Side-chain replacements in a minibinder designed against an archaeal peroxiredoxin

The target was a peroxiredoxin from Archaea.

Target sequence: MAKHAFLLLSSPDNPGKFANPLTYAQQLDADGHEVVVYFDGAATNFFDGIEDRAPPAVDAYEGAKDSGLIAGVCDHCATVMEVVDAVEAEGFEIEDTEHRPDTAALVDEGYELHMV

Starting minibinder sequence: DDDDDDDDDDDDDDEGRHNFEYERLEQQKENLENRIEREAQSFYNLSERAQERVENGEMSEEVAEAILDKIMPRMRFMVRRYYRVMEEIEALQ

All structures and binding effects described here were computed by a model, and none was measured in an experiment.

The first trial made the replacement Phe77→Asn in the binder's second helix, where the phenylalanine had rested against target Asp66. The variant came out ahead of the starting design in the prediction and became the current lead. Asn77 formed a hydrogen bond to the backbone of Asp66. A small polar amide probably suited this acidic patch better than an aromatic ring, which could offer no comparable bond.

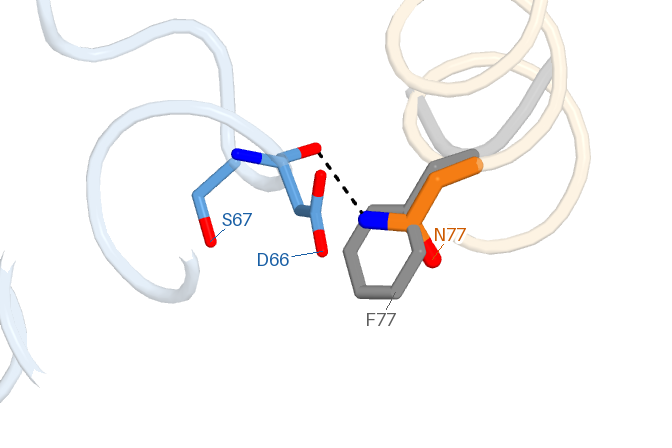
Phe77→Asn beside target Asp66 and Ser67, with the old side chain in gray, the new one in orange and the target's residues in blue. Here and below, any dashes link polar atoms that lie close in one sampled model; only those that persist from model to model count as bonds in the text.

The second trial introduced Arg35→Tyr in the first helix. The arginine had made a salt bridge with target Asp29, hydrogen-bonded to the backbone of Ser67 and lain against Gly68 and Leu69. The replacement was predicted to be severely damaging and was dropped. The model could not place the variant on the target with confidence, so no new contacts could be assigned. Tyrosine is neutral and rigid, and presumably could not link an acidic side chain to a nearby loop as arginine had.

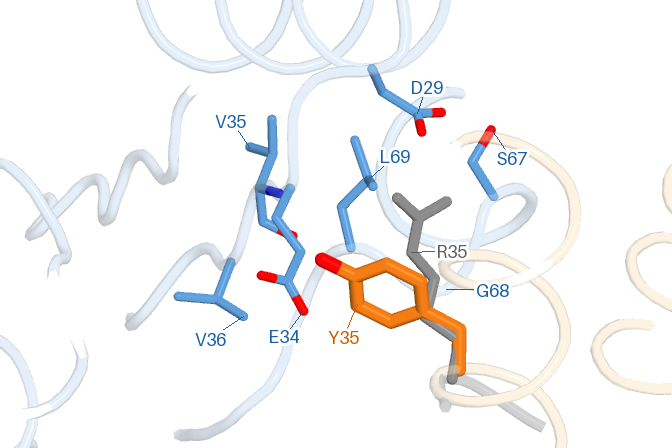
Arg35→Tyr, overlaid on the current lead's pose, near target Asp29, Ser67, Gly68 and Leu69.

One turn along the same helix, the third trial tested Arg38→Tyr. Arg38 had hydrogen-bonded to the backbone of target Gly68 and touched Ala71. By the model, this variant was far less likely to bind than the current lead, and Arg38 stayed. The tyrosine found a hydrogen bond to the backbone of Ala71 but lacked the one to Gly68. The bonds were evidently not interchangeable, and the loss of a positive charge facing an acidic target may have added to the cost.

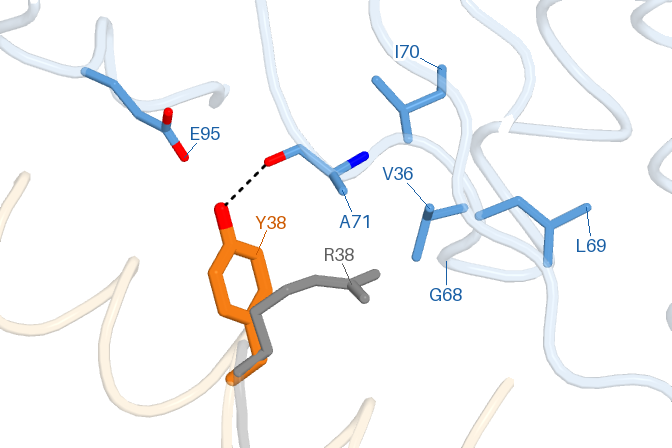
Arg38→Tyr with target Gly68, Leu69, Ile70 and Ala71.

In the fourth trial, Arg53→Leu altered a residue late in the first helix that had formed a salt bridge with target Glu88. The change was predicted to destabilize the complex greatly and was not kept. No reliable bound arrangement emerged. Leucine cannot pair with a carboxylate, which suggested that the salt bridge helped to secure this end of the helix.

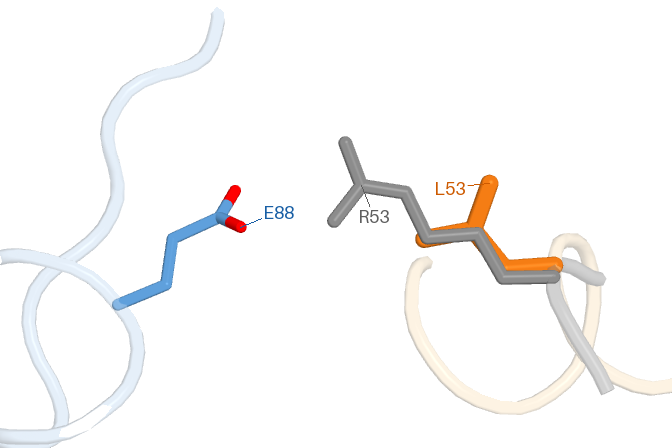
Arg53→Leu, superimposed on the current lead's pose, opposite target Glu88.

The fifth trial returned to the binder arginine that engaged target Asp29 and the loop from Ser67 to Leu69, this time with Arg35→Ala. The variant fell far behind the current lead in the prediction and was set aside. Ala35 touched only Gly68. Elsewhere, binder Asn31 and Asn77 lost their hydrogen bonds to the backbones of target Gly32 and Asp66, respectively, and binder Arg74 lost contact with Asp66. Since a small side chain had fared poorly as well as a bulky one, the missing arginine interactions were a likelier cause than crowding.

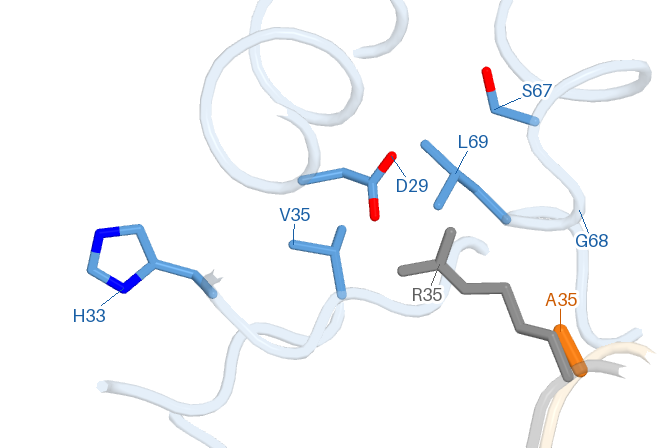
Arg35→Ala among target Asp29, Ser67, Gly68 and Leu69.

The sixth trial placed Arg74→Glu in the second helix. Arg74 had lain against target Lys65, Asp66 and Phe92 while hydrogen-bonding to the backbones of Glu90 and Gly91. The replacement was predicted to be very harmful, leaving the current lead unchanged. Glu74 touched Lys65 and formed a salt bridge with it, but also brought a negative charge close to Asp66. The new ion pair apparently could not offset that repulsion and the loss of the backbone bonds.

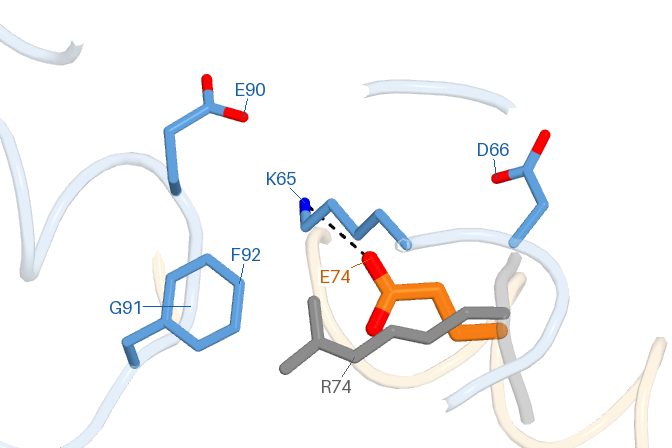
Arg74→Glu with target Lys65, Asp66, Glu90, Gly91 and Phe92.

The seventh trial made the replacement Ile71→Thr, at a second-helix position in contact with target Gly91. It was predicted to be advantageous, and the design carrying both Asn77 and Thr71 became the current lead. Thr71 still sat against Gly91, while binder Arg74 gave up its hydrogen bond to the backbone of target Glu90. These contacts did not explain the gain, although a smaller, more polar side chain may have been easier to accommodate beside the loop's backbone.

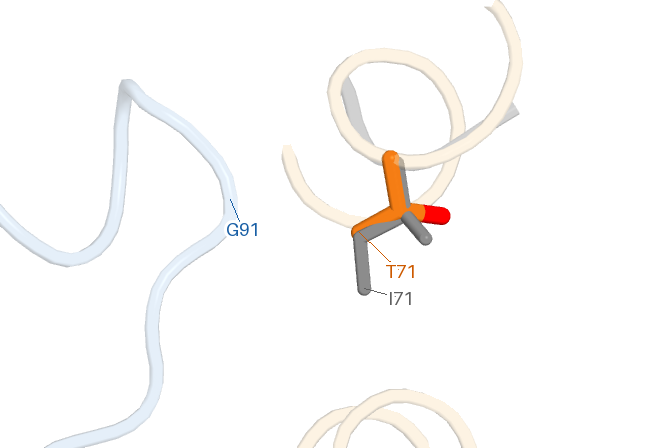
Ile71→Thr next to target Gly91.

Arg24→Lys, in the eighth trial, changed a first-helix residue that touched target Met1 in the current lead. The replacement was predicted to be tolerated, with essentially no change, and was not carried forward. Lys24 kept the Met1 contact and also reached target Asp31, forming a salt bridge. An ion pair at the edge of an interface competes with water, which may be why this one brought no clear benefit.

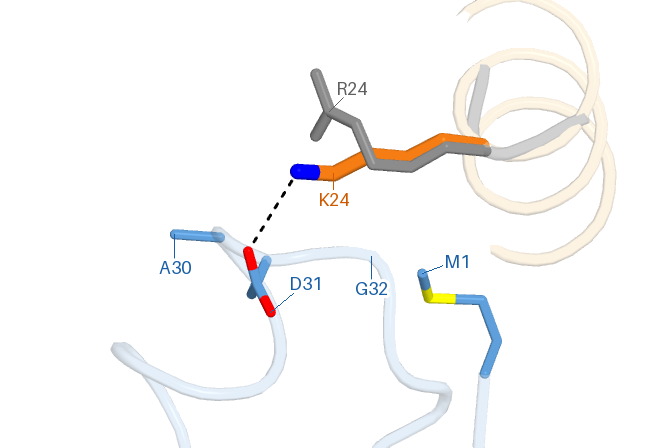
Arg24→Lys near target Met1, Ala30, Asp31 and Gly32.

The ninth trial examined Arg35→Met. In the current lead, this arginine paired with target Asp29, bonded to the backbone of Ser67 and touched Gly68. The model rated the variant much less likely to bind, and it was discarded. Its position on the target was too uncertain for contacts to be read. Methionine is long and flexible but uncharged, so together with tyrosine and alanine it pointed to a need for arginine's charged, hydrogen-bonding tip.

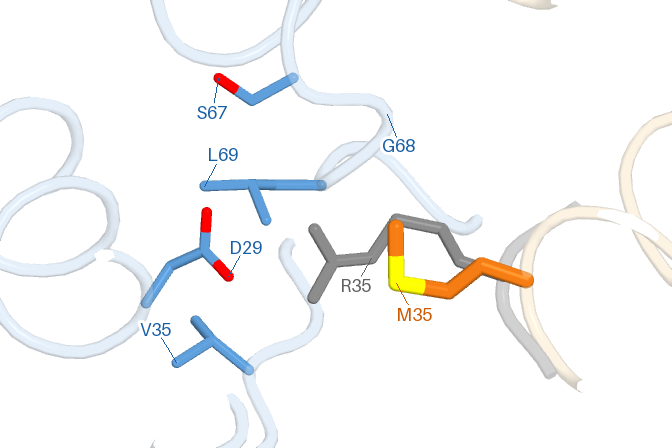
Arg35→Met, overlaid on the current lead's pose, with target Asp29, Ser67 and Gly68.

The tenth trial introduced Arg74→Tyr. With Thr71 present, binder Arg74 lay against target Lys65, Asp66 and Phe92 and hydrogen-bonded to the backbone of Gly91. In the prediction the tyrosine variant came out far behind, and the current lead stood. The model found no dependable way to dock it. A stiff, neutral ring probably could not follow the arginine's path between these two stretches of the target.

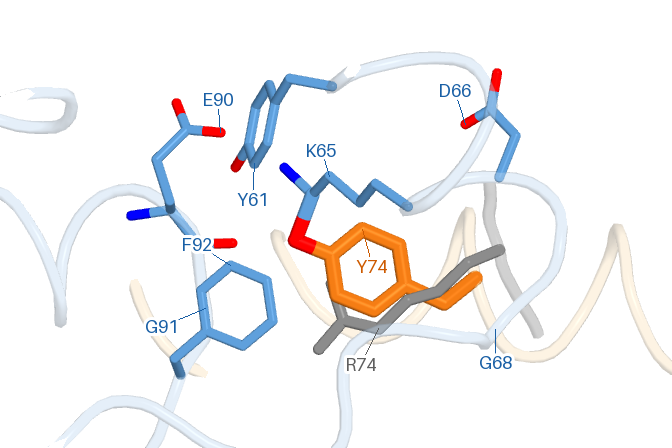
Arg74→Tyr amid target Tyr61, Lys65, Asp66, Gly91 and Phe92.

In the eleventh trial, Arg74→Ile put a branched hydrocarbon in place of the same arginine, between target Asp66 and Gly91. A large destabilization of the complex was predicted, and the replacement was rejected. The bound geometry was again unresolved. Isoleucine is shorter than arginine and has no side-chain hydrogen-bond donor, so hydrophobic bulk alone seemed insufficient here.

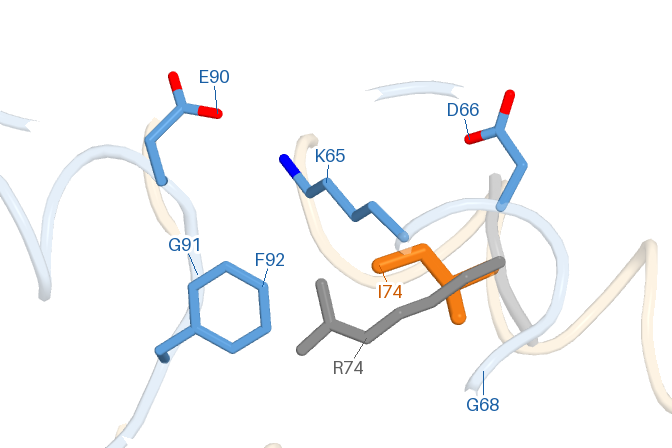
Arg74→Ile with target Lys65, Asp66, Gly91 and Phe92.

The twelfth trial repeated Arg74→Glu, now in the design containing Thr71, where the arginine bonded to the backbone of target Gly91 but no longer to that of Glu90. It was predicted to be highly damaging in this setting too and was not adopted. This time the model gave no trustworthy placement. The agreement between the two backgrounds supported the inference that an acid was poorly suited to a site bordered by target Asp66 and backbone carbonyls.

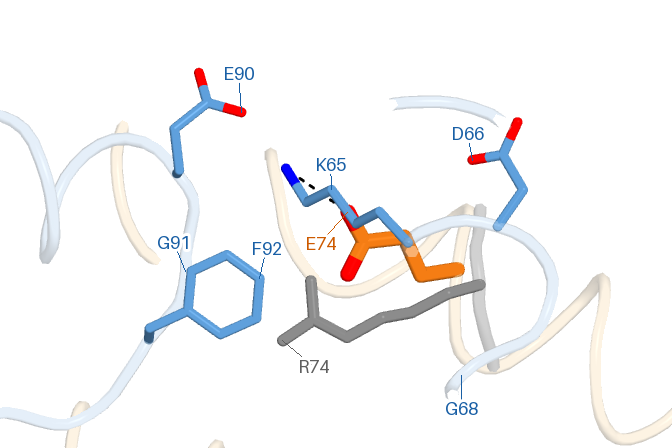
Arg74→Glu beside target Lys65, Asp66, Gly68, Glu90 and Gly91.

The thirteenth trial tested Met78→Trp in the second helix, where methionine rested on target Ser67 and Gly68. Binding became far less likely, by the model, so Met78 was retained. The variant could not be positioned with any certainty. The large, rigid indole may have been unable to fit where a slender, flexible chain had approached the target closely.

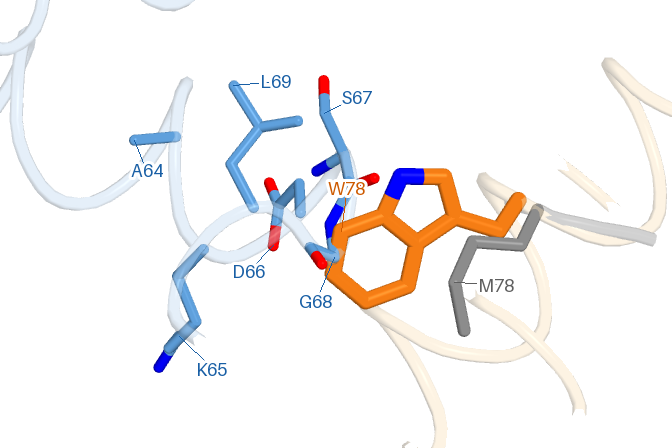
Met78→Trp, superimposed on the current lead's pose, along target Ala64 to Leu69.

The fourteenth trial made the replacement Glu39→Thr in the first helix, where the glutamate only grazed target Gly68 and Ile70. The change was predicted to be strongly harmful and was left out. Thr39 just brushed Gly68, and the binder shifted on the target. Binder Ser42 gained a hydrogen bond to the backbone of target Gly91, and binder Arg49 gained a salt bridge with Asp85 and a contact with Ala89. Meanwhile, binder Gln28 lost its bond to the backbone of target Ala30 and its contact with Gly32, and binder Asn31 lost its bond to the Gly32 backbone. The slight direct contacts of Glu39 did not account for so large an effect, but it may have helped indirectly, perhaps by orienting the neighboring binder arginines.

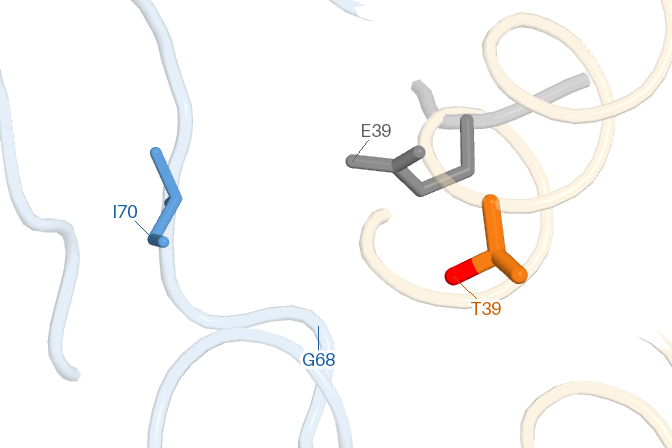
Glu39→Thr near target Gly68 and Ile70.

In the fifteenth trial, Arg74→Lys exchanged one basic residue for another at the site touching target Lys65, Asp66 and Phe92 and bonded to Gly91. The variant trailed the current lead by a wide margin in the prediction and was not kept. No well-defined complex was obtained. Positive charge alone thus appeared inadequate, probably because lysine lacks the reach and the flat array of hydrogen-bond donors that arginine's guanidinium group provides.

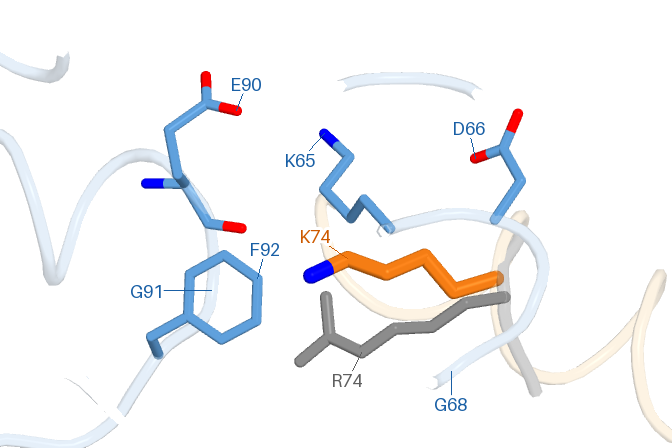
Arg74→Lys, overlaid on the current lead's pose, with target Lys65, Asp66, Gly91 and Phe92.

The sixteenth trial introduced Arg74→Met, placing a flexible, neutral chain where arginine had spanned from target Lys65 and Asp66 to Gly91 and Phe92. This was predicted to destabilize the complex severely, and Arg74 remained. Met74 lay against target Lys65 and Gly68, with no bond to Gly91 or contact with Phe92. Binder Lys70 was no longer close to the like charge of target Lys65, but any relief was apparently too small to compensate. As with the other replacements here, the likely deficit was arginine's combination of length, charge and hydrogen bonding.

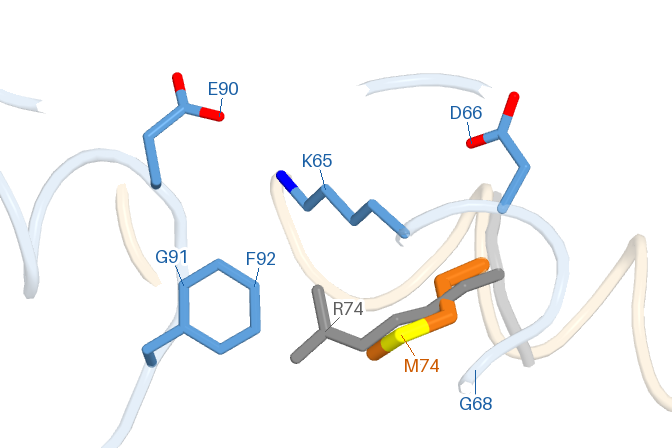
Arg74→Met among target Lys65, Gly68, Gly91 and Phe92.

The best design overall carried Phe77→Asn and Ile71→Thr. By the model, it was more likely to bind than the starting design, and its interface was predicted with confidence.

Final minibinder sequence: DDDDDDDDDDDDDDEGRHNFEYERLEQQKENLENRIEREAQSFYNLSERAQERVENGEMSEEVAEAILDKTMPRMRNMVRRYYRVMEEIEALQ

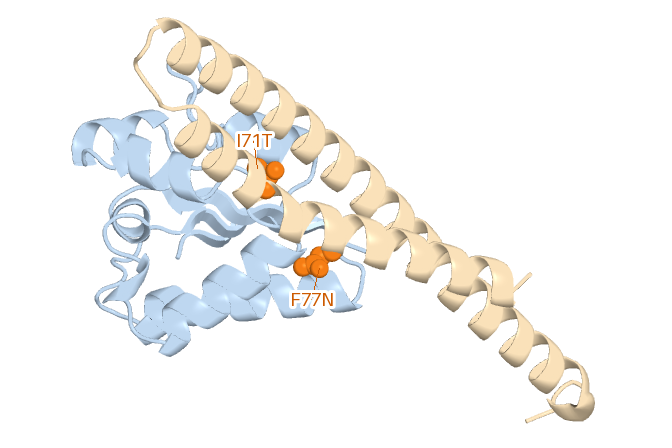
The whole final complex, with the target in pale blue, the binder in pale orange and the side chains from Phe77→Asn and Ile71→Thr as orange spheres.

Overall, the predictions favored a binder that met this target's acidic side chains and accessible backbone with arginines and other hydrogen-bond donors. Arginine was preferred at binder position 35 for target Asp29 and Ser67, at 38 for Gly68, at 53 for Glu88, and at 74 for the site between Asp66 and Gly91. Small polar residues were favored at binder positions 77 and 71, methionine over tryptophan at 78, and glutamate over threonine at 39, while position 24 accepted arginine or lysine. Binder Gln28, Asn31, Ser42, Asn45, Arg49 and Arg81 supplied further modelled polar contacts, and Leu46 covered target Gly91 to Glu93, but these positions were not varied. The predictions argued against neutral residues at binder positions 35, 38 and 53, against replacing Arg74 even with lysine, against added bulk at 78, and against assuming that a residue with little direct contact was free to change.